# Shaping a minibinder against a YlbF family regulator

A lone tyrosine stands out among the acidic and hydrophobic side chains of this helical site. It belongs to the target, a YlbF family regulator from Eubacteriales. The binder is a 65-residue protein with three helices. All structures and binding effects described here are predictions, and none has been measured.

Target sequence: MTNEITEKAGLLADAIARSTELAELRSTEDVMAADLTAQQLIAELQKAQERFMKSQQENSEPSEADKKLVDEIETKVEANAAIAAYMKAQDNFTEMLDTVNSILAGAIAGSDGCSCGDDGCNSGGCDVSGCGSGGCGCGGR

Starting binder: QPSPSSRRRERRIRLLLMLLRLAIREGDERRIRELSPEIIRLAGPEAEFMRNRIILIIPVLRANQ

Here is the predicted structure of the unmutated complex.
Amino acid sequence: MTNEITEKAGLLADAIARSTELAELRSTEDVMAADLTAQQLIAELQKAQERFMKSQQENSEPSEADKKLVDEIETKVEANAAIAAYMKAQDNFTEMLDTVNSILAGAIAGSDGCSCGDDGCNSGGCDVSGCGSGGCGCGGR
Amino acid sequence: QPSPSSRRRERRIRLLLMLLRLAIREGDERRIRELSPEIIRLAGPEAEFMRNRIILIIPVLRANQ
């Protein structure tokens, strides 16, 4: 049954919740939220992003002036110390989640990838090339 | 080697992920729904990888509000 999967997922969620990566993300976010200059820059970024998305919704390409404005705002945002600290914490947190994601994807892909490797994997479904080379990779081809 | 336009796209994605986190913290469901597909679209050939990342980010951050 899936009870084991649910239990392991709960343990994973608990580990993420206690991770230094999430703690740093929350800590830097709190510092950023209290920084008035950072908040002004975030507000400017939000306005620029909304304008950029409006162009996408109208299926039009942003003008060079709009691209330049967005680039200028994003440069100022990245230069802010509180935002830079948050962005570093975000990178670390994202890397942790990407690692989890890669482990899961690798396990699932490995299952699929063995369909042609061994008779035990796919005895009834050999639908690839002839037995000489192993067809779909089935058998000791 | 990443091109200048590729670096700008990656920076934009990182900043939109920040805005997504802030929207999640504020419970701004409209902004979450608007930001998520834009971030995935910007990932281009890596859109499936980005979708998987966002699928993990949202529930984890909501659970730890």
């Amino acid at each position: 049954m899936t009870n084991e999967i649910t239990e392991k997922a709960g343990l994973l969620a608990d580990a993420i919740a206690r991770s230094t990566e999430l703690a740093e993300l929350r800590s830097t976010e709190d510092v950023m939220a209290a920084d008035l200059t950072a908040q002004q820059l975030i507000a400017e970024l939000q306005k620029a992003q909304e304008r950029f998305m409006k162009s996408q919704q109208e299926n039009s390409e942003p003008s060079e002036a709009d691209k330049k404005l967005v680039d200028e705002i994003e440069t100022k945002v990245e230069a802010n110390a509180a935002i830079a600290a948050y962005m570093k914490a975000q990178d670390n947190f994202t890397e942790m989640l990407d690692t989890v994601n890669s482990i899961l994807a690798g396990a699932i892909a490995g299952s699929d990838g063995c369909s042609c490797g061994d008779d035990g994997c796919n005895s009834g479904g050999c639908d690839v090339s002839g037995c000489g080379s192993g067809g779909c990779g089935c058998g000791g081809r | 080697q990443p091109s200048p336009s590729s670096r700008r796209r990656e920076r934009r994605i990182r900043l939109l992920l920040m805005l997504l986190r802030l929207a999640i913290r504020e419970g701004d469901e409209r902004r979450i729904r608007e930001l998520s597909p834009e971030i995935i679209r910007l990932a281009g050939p890596e859109a499936e990888f980005m979708r998987n990342r966002i699928i993990l980010i949202i529930p984890v951050l909501r659970a730890n509000q």

Each mutant is made from the best design so far and compared with it. Changes always refer to the binder, and they carry forward only when the mutant is superior.

## Side chains along binder helices 1 and 2

Q: What does L17T, in helix 1, do to the starting design?

A: The mutant is about level by the score, and the change is not kept. Binder Leu17 only grazes target Gln90, whereas the smaller, polar threonine rests against it. Elsewhere, some contacts form and others break, mostly along helix 3. A closer fit at one position need not improve the whole design.

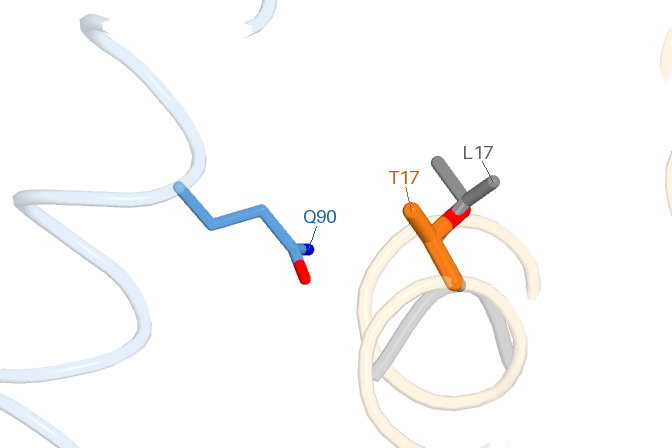
Close-up of L17T, with the old side chain in gray, the new one in orange and target Gln90 in blue. Dashes in these pictures mark polar contacts in a single prediction; the text goes by what most predictions agree on, which may be fewer bonds.

Q: How does R14M+R31N+R41F, which replaces three arginines, compare?

A: It is inferior by the score. In helix 1, binder Arg14 forms salt bridges with target Glu78 and Asp91. Methionine loses both, while keeping the contact with target Met87 and the backbone hydrogen bond to Gln90. In helix 2, Asn31 gives up a bridge to target Glu50, and Phe41 loses a faint contact with target Gln56. Lost charge pairing is a likely cause, but no single change can be blamed.

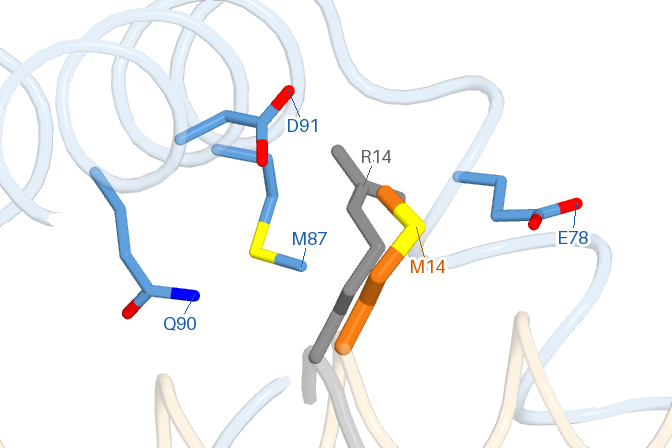
R14M beside target Glu78, Met87, Gln90 and Asp91.

Q: What follows when E34A shortens a side chain in helix 2?

A: By the score, little changes, so the starting design stays. Binder Glu34 lies against target Met53, which alanine hardly reaches. That contact appears to contribute little, perhaps because a charged glutamate is an indifferent partner for a nonpolar methionine.

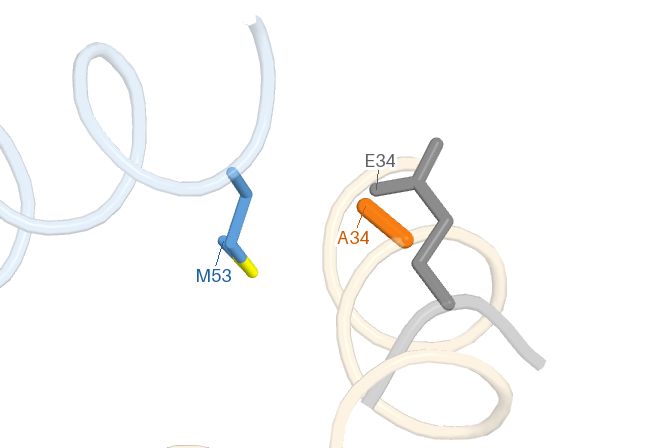
E34A shown with target Met53.

## Helix 3 and the middle of helix 1

Q: How does the binder respond to L56M in helix 3?

A: This mutant is superior by the score and becomes the best design so far. Binder Leu56 contacts only target Asn101. Methionine keeps that contact and also reaches target Leu97 and Val100. Its longer, flexible side chain probably settles onto a hydrophobic patch that the branched leucine cannot cover as well.

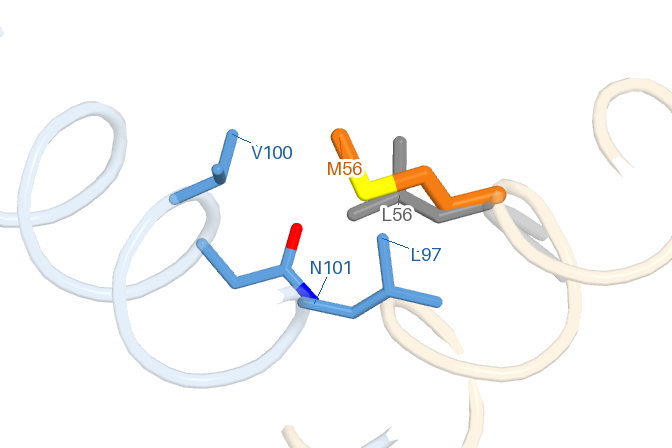
L56M with target Leu97, Val100 and Asn101.

Q: With Met56 in place, what comes of L15R in helix 1?

A: The result is far inferior by the score. Binder Leu15 sits against target Glu74 and Met87. Arginine forms salt bridges with target Glu74 and Glu78 but leaves Met87, while nearby binder Arg11 loses its bridges to target Asp71 and Glu74. The new charge seems to compete with an existing network while sacrificing a nonpolar contact.

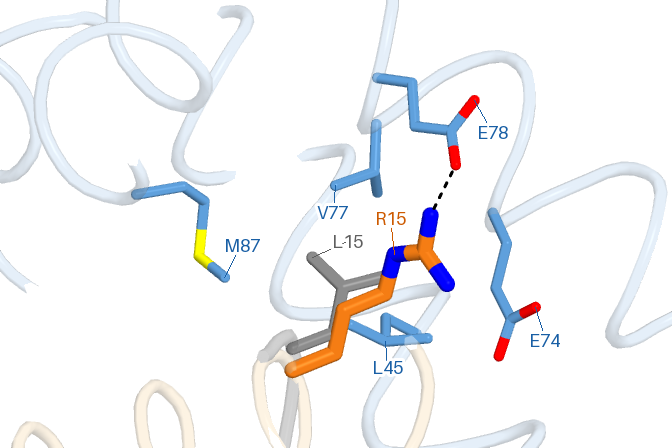
L15R among target Leu45, Glu74, Val77, Glu78 and Met87.

Q: Where does R14I, one position earlier, leave the design?

A: It leaves it far inferior by the score. Isoleucine cannot reproduce the bridges from binder Arg14 to target Glu78 and Asp91, and it only brushes Met87 and Gln90. Binder Met18 also loses its contacts with those last two target residues. Both replacements tried at position 14 remove the charge, which suggests that this acidic part of the target favors a long, positive side chain.

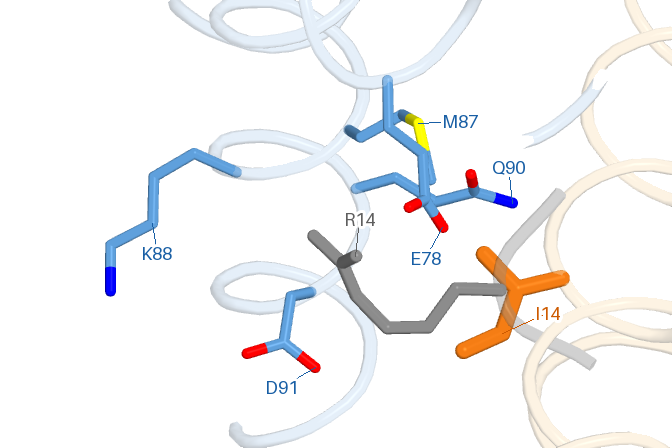
R14I alongside target Glu78, Met87, Lys88, Gln90 and Asp91.

Q: What is the effect of I57S, which puts a small polar residue in helix 3?

A: By the score, the mutant is inferior. Both isoleucine and serine make only glancing contact with target Phe93 and Leu97. Farther along the helix, however, binder Asn64 loses target Ala17, Leu22 and Arg26. Isoleucine may help hold helix 3 in position even though it offers the target little directly.

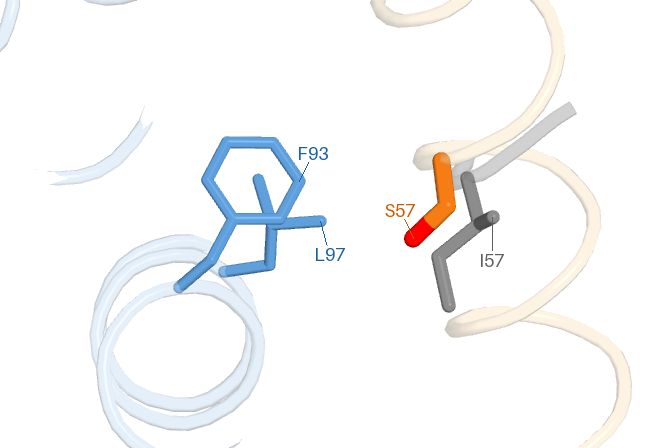
I57S near target Phe93 and Leu97.

Q: How does L17T+E38Q+R62K, with one change in each helix, fare?

A: The combination is inferior by the score. Binder Thr17 again settles against target Gln90, Gln38 keeps the contact that glutamate has with target Met53, and position 62 has no lasting target contact before or after. Elsewhere, binder Leu22 gains target Glu29 and Met32, while helix 3 loses contacts with target Phe93 and Ala17. The contacts at the changed positions do not explain the decline.

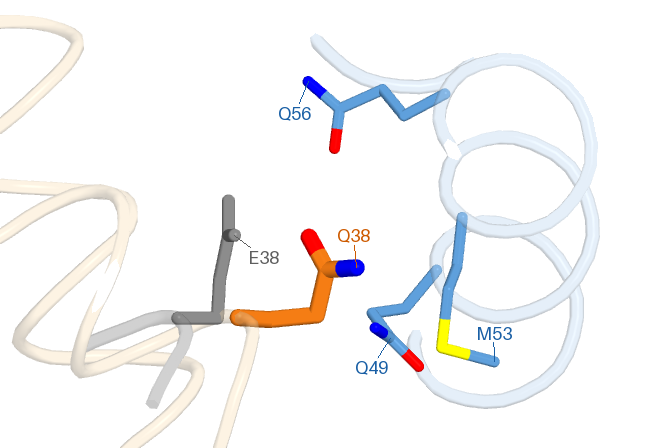
E38Q with target Gln49, Met53 and Gln56.

Q: What happens when L15Y brings an aromatic ring into helix 1?

A: This mutant proves far inferior by the score. Tyrosine retains leucine's contacts with target Glu74 and Met87 and adds Leu45 and Val77. Meanwhile, binder Arg11 loses its bridge to target Asp71, its hydrogen bond to Thr75 and its packing against Glu78. Both tyrosine and arginine at position 15 disturb Arg11, so a side chain larger than leucine probably crowds this region.

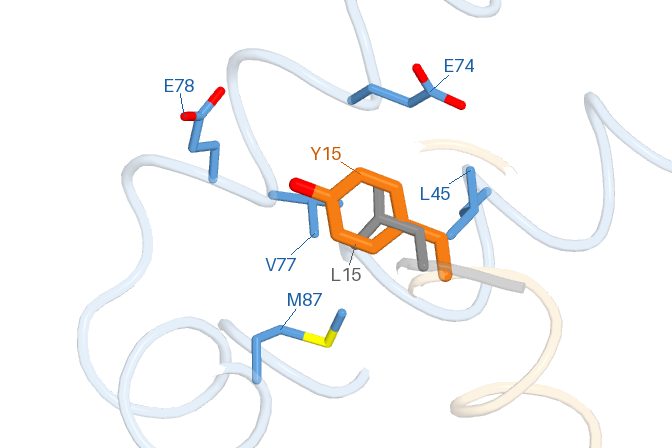
L15Y among target Leu45, Glu74, Val77, Glu78 and Met87.

Q: What does M18G+F49P+R53E do across helices 1 and 3?

A: By the score it is far inferior, and the binder shifts on the target. Binder Met18 nestles among target Met32, Ile83, Tyr86 and Met87, whereas glycine offers only a backbone hydrogen bond to Tyr86. Binder Pro49 loses the phenylalanine's contact with target Asp98. Binder Glu53 touches target Phe93, Thr94 and Leu97 but forfeits arginine's bridge to Asp98. Glycine and proline also tend to destabilize helices, so any of the three changes could contribute.

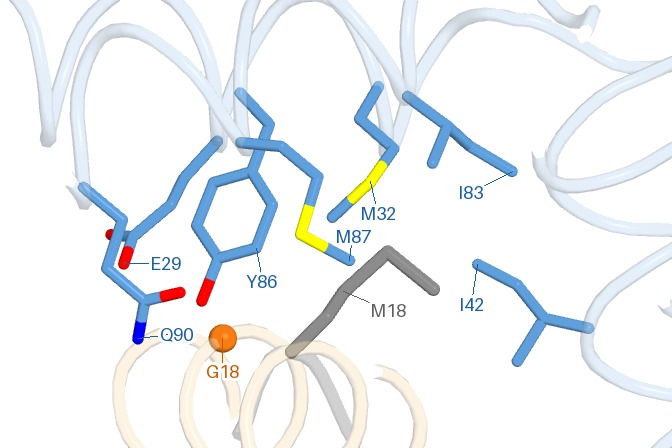
M18G with target residues including Met32, Ile83, Tyr86 and Met87.

## The tip of helix 3 and the surface around target Gln90

Q: How does N64D, near the binder's C terminus, compare?

A: It is roughly even by the score and is not carried forward. Binder Asn64 touches target Ala17 and Leu22 and hydrogen bonds to Arg26. Aspartate keeps target Leu22, loses Ala17 and forms a salt bridge with Arg26. The bridge may simply compensate for the interactions it replaces.

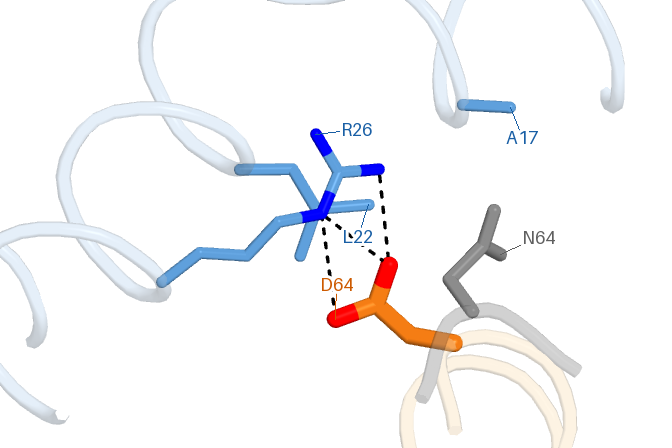
N64D beside target Ala17, Leu22 and Arg26.

Q: What results from L17F, a larger side chain in helix 1?

A: The mutant comes out inferior by the score. Phenylalanine lies against target Gln90 and Thr94, where leucine merely grazes Gln90, and binder Asn64 loses target Ala17. The ring may cover these polar residues without offering them a hydrogen-bonding partner, a cost that the smaller threonine could avoid.

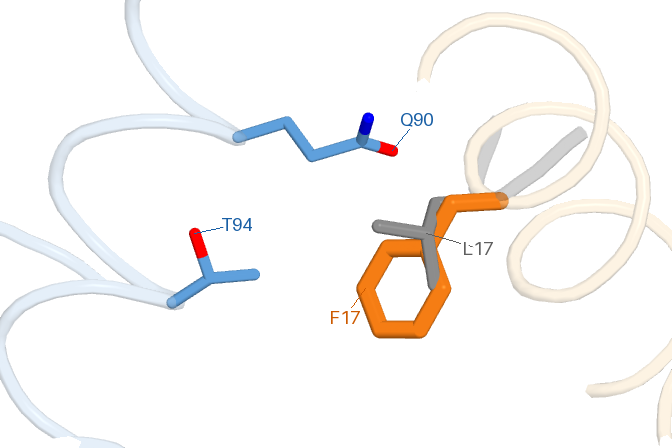
L17F next to target Gln90 and Thr94.

Q: How does E34Q+M56H+N64D, spanning helices 2 and 3, turn out?

A: It is inferior by the score. Binder Gln34 makes closer contact with target Met53, and Asp64 bridges to target Arg26 but loses Ala17 and Leu22. Binder His56 keeps target Asn101 while giving up Leu97 and Val100. Since N64D alone is neutral and position 34 tolerates alanine, the loss of methionine's hydrophobic contacts is the likeliest cause, although this mutant does not isolate it.

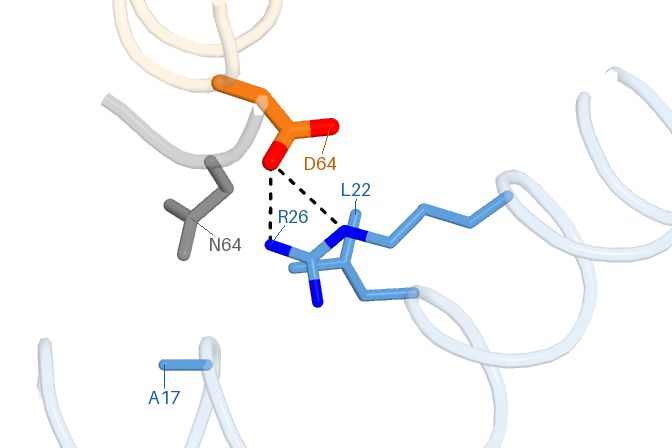
N64D in the combined mutant, with target Ala17, Leu22 and Arg26.

Q: What happens when R21M removes a charge from helix 1?

A: The mutant is superior by the score, so Met21 joins Met56 in the best design so far. Binder Arg21 bridges to target Glu29 and leans on Tyr86. Methionine instead meets target Leu25, Gln90 and Phe93, a more hydrophobic surface that probably suits a flexible, uncharged side chain. In this setting, giving up a salt bridge can be a good trade.

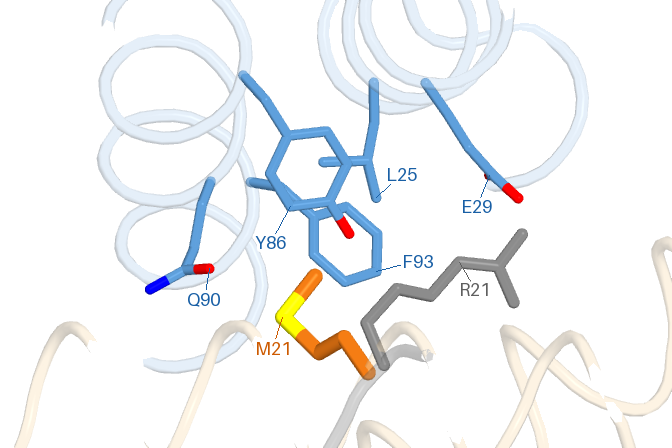
R21M with target Leu25, Glu29, Tyr86, Gln90 and Phe93.

## The rim of the interface and beyond

Q: What is the effect of P37A in helix 2?

A: The design is essentially unchanged by the score, and Pro37 stays. Neither residue keeps a contact with the target. Alanine generally suits a helix better than proline does, but no benefit shows here.

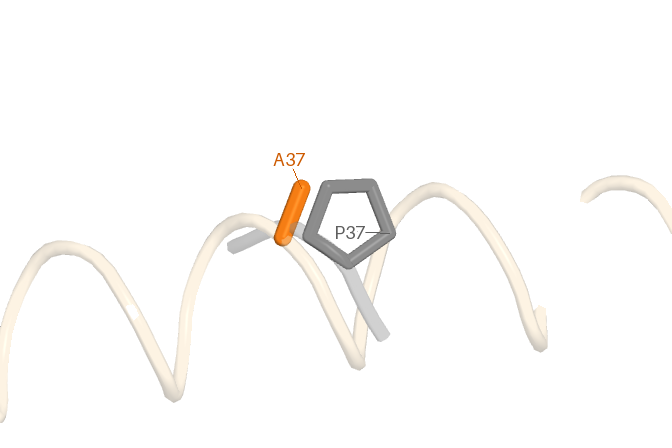
P37A, with no target residue near enough to be drawn.

Q: How does Q1S+L17T+P59I, at the N terminus and in helices 1 and 3, fare?

A: By the score it is superior, and all three changes are kept. Binder positions 1 and 59 have no lasting target contact before or after. In this background Leu17 already rests against target Gln90, as threonine does. Binder Asn64 regains target Ala17 and Leu22. Removing a proline may steady the end of helix 3, but the gain cannot be assigned to any one change.

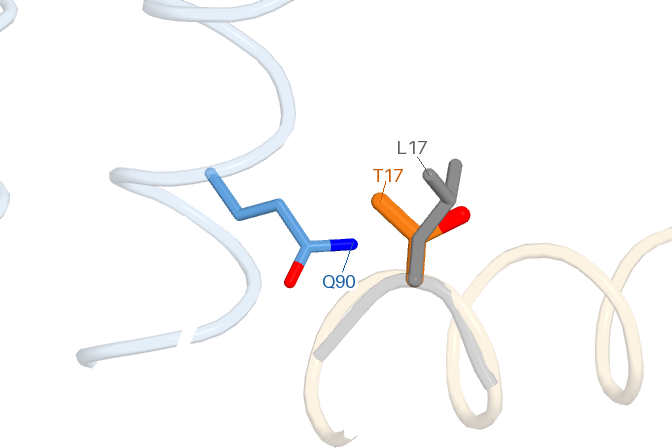
L17T in the combined mutant, beside target Gln90.

## What the target wants from a binder

The best design overall carries Q1S+L17T+R21M+L56M+P59I. It is far superior to the starting design by the score, and its interface is predicted with confidence.

Final binder: SPSPSSRRRERRIRLLTMLLMLAIREGDERRIRELSPEIIRLAGPEAEFMRNRIIMIIIVLRANQ

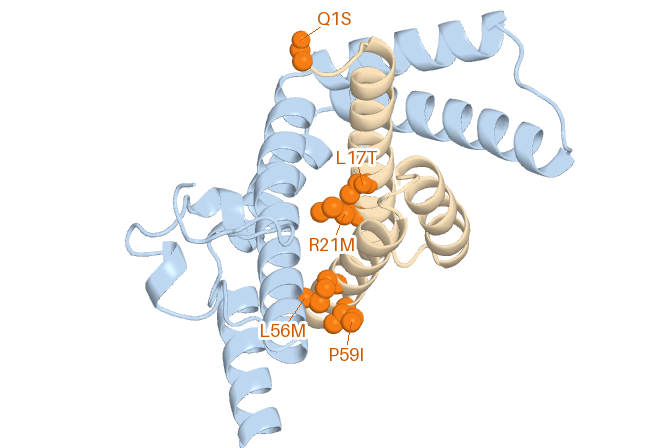
The whole final complex, with the target in pale blue, the binder in pale orange and side chains that differ from the start as orange spheres.

The predictions favor positive charge facing the target's acidic cluster. Binder Arg8, Arg11, Arg12 and Arg14 together pair with target Asp71, Glu74, Glu78 and Asp91, and Arg14 has the most direct support. Binder Arg31 and Arg53 add bridges to target Glu50 and Asp98, though neither is tested alone.

On the hydrophobic surfaces, they favor moderately sized nonpolar side chains: binder Leu15 against target Leu45 and Met87, binder Met18 against Ile83, Tyr86 and Met87, binder Met21 against Leu25 and Phe93, and binder Met56 against Leu97. Isoleucine is preferred to serine at binder position 57, while positions 34 and 37 tolerate alanine and position 64 tolerates aspartate.

The predictions disfavor removing the binder's charge at position 14, enlarging position 15 to arginine or tyrosine, and placing phenylalanine at 17. Combined mutants also suggest caution with glycine or proline in the contacting helices. A new contact is most promising when it matches the local chemistry and leaves the arginines at the acidic cluster in place.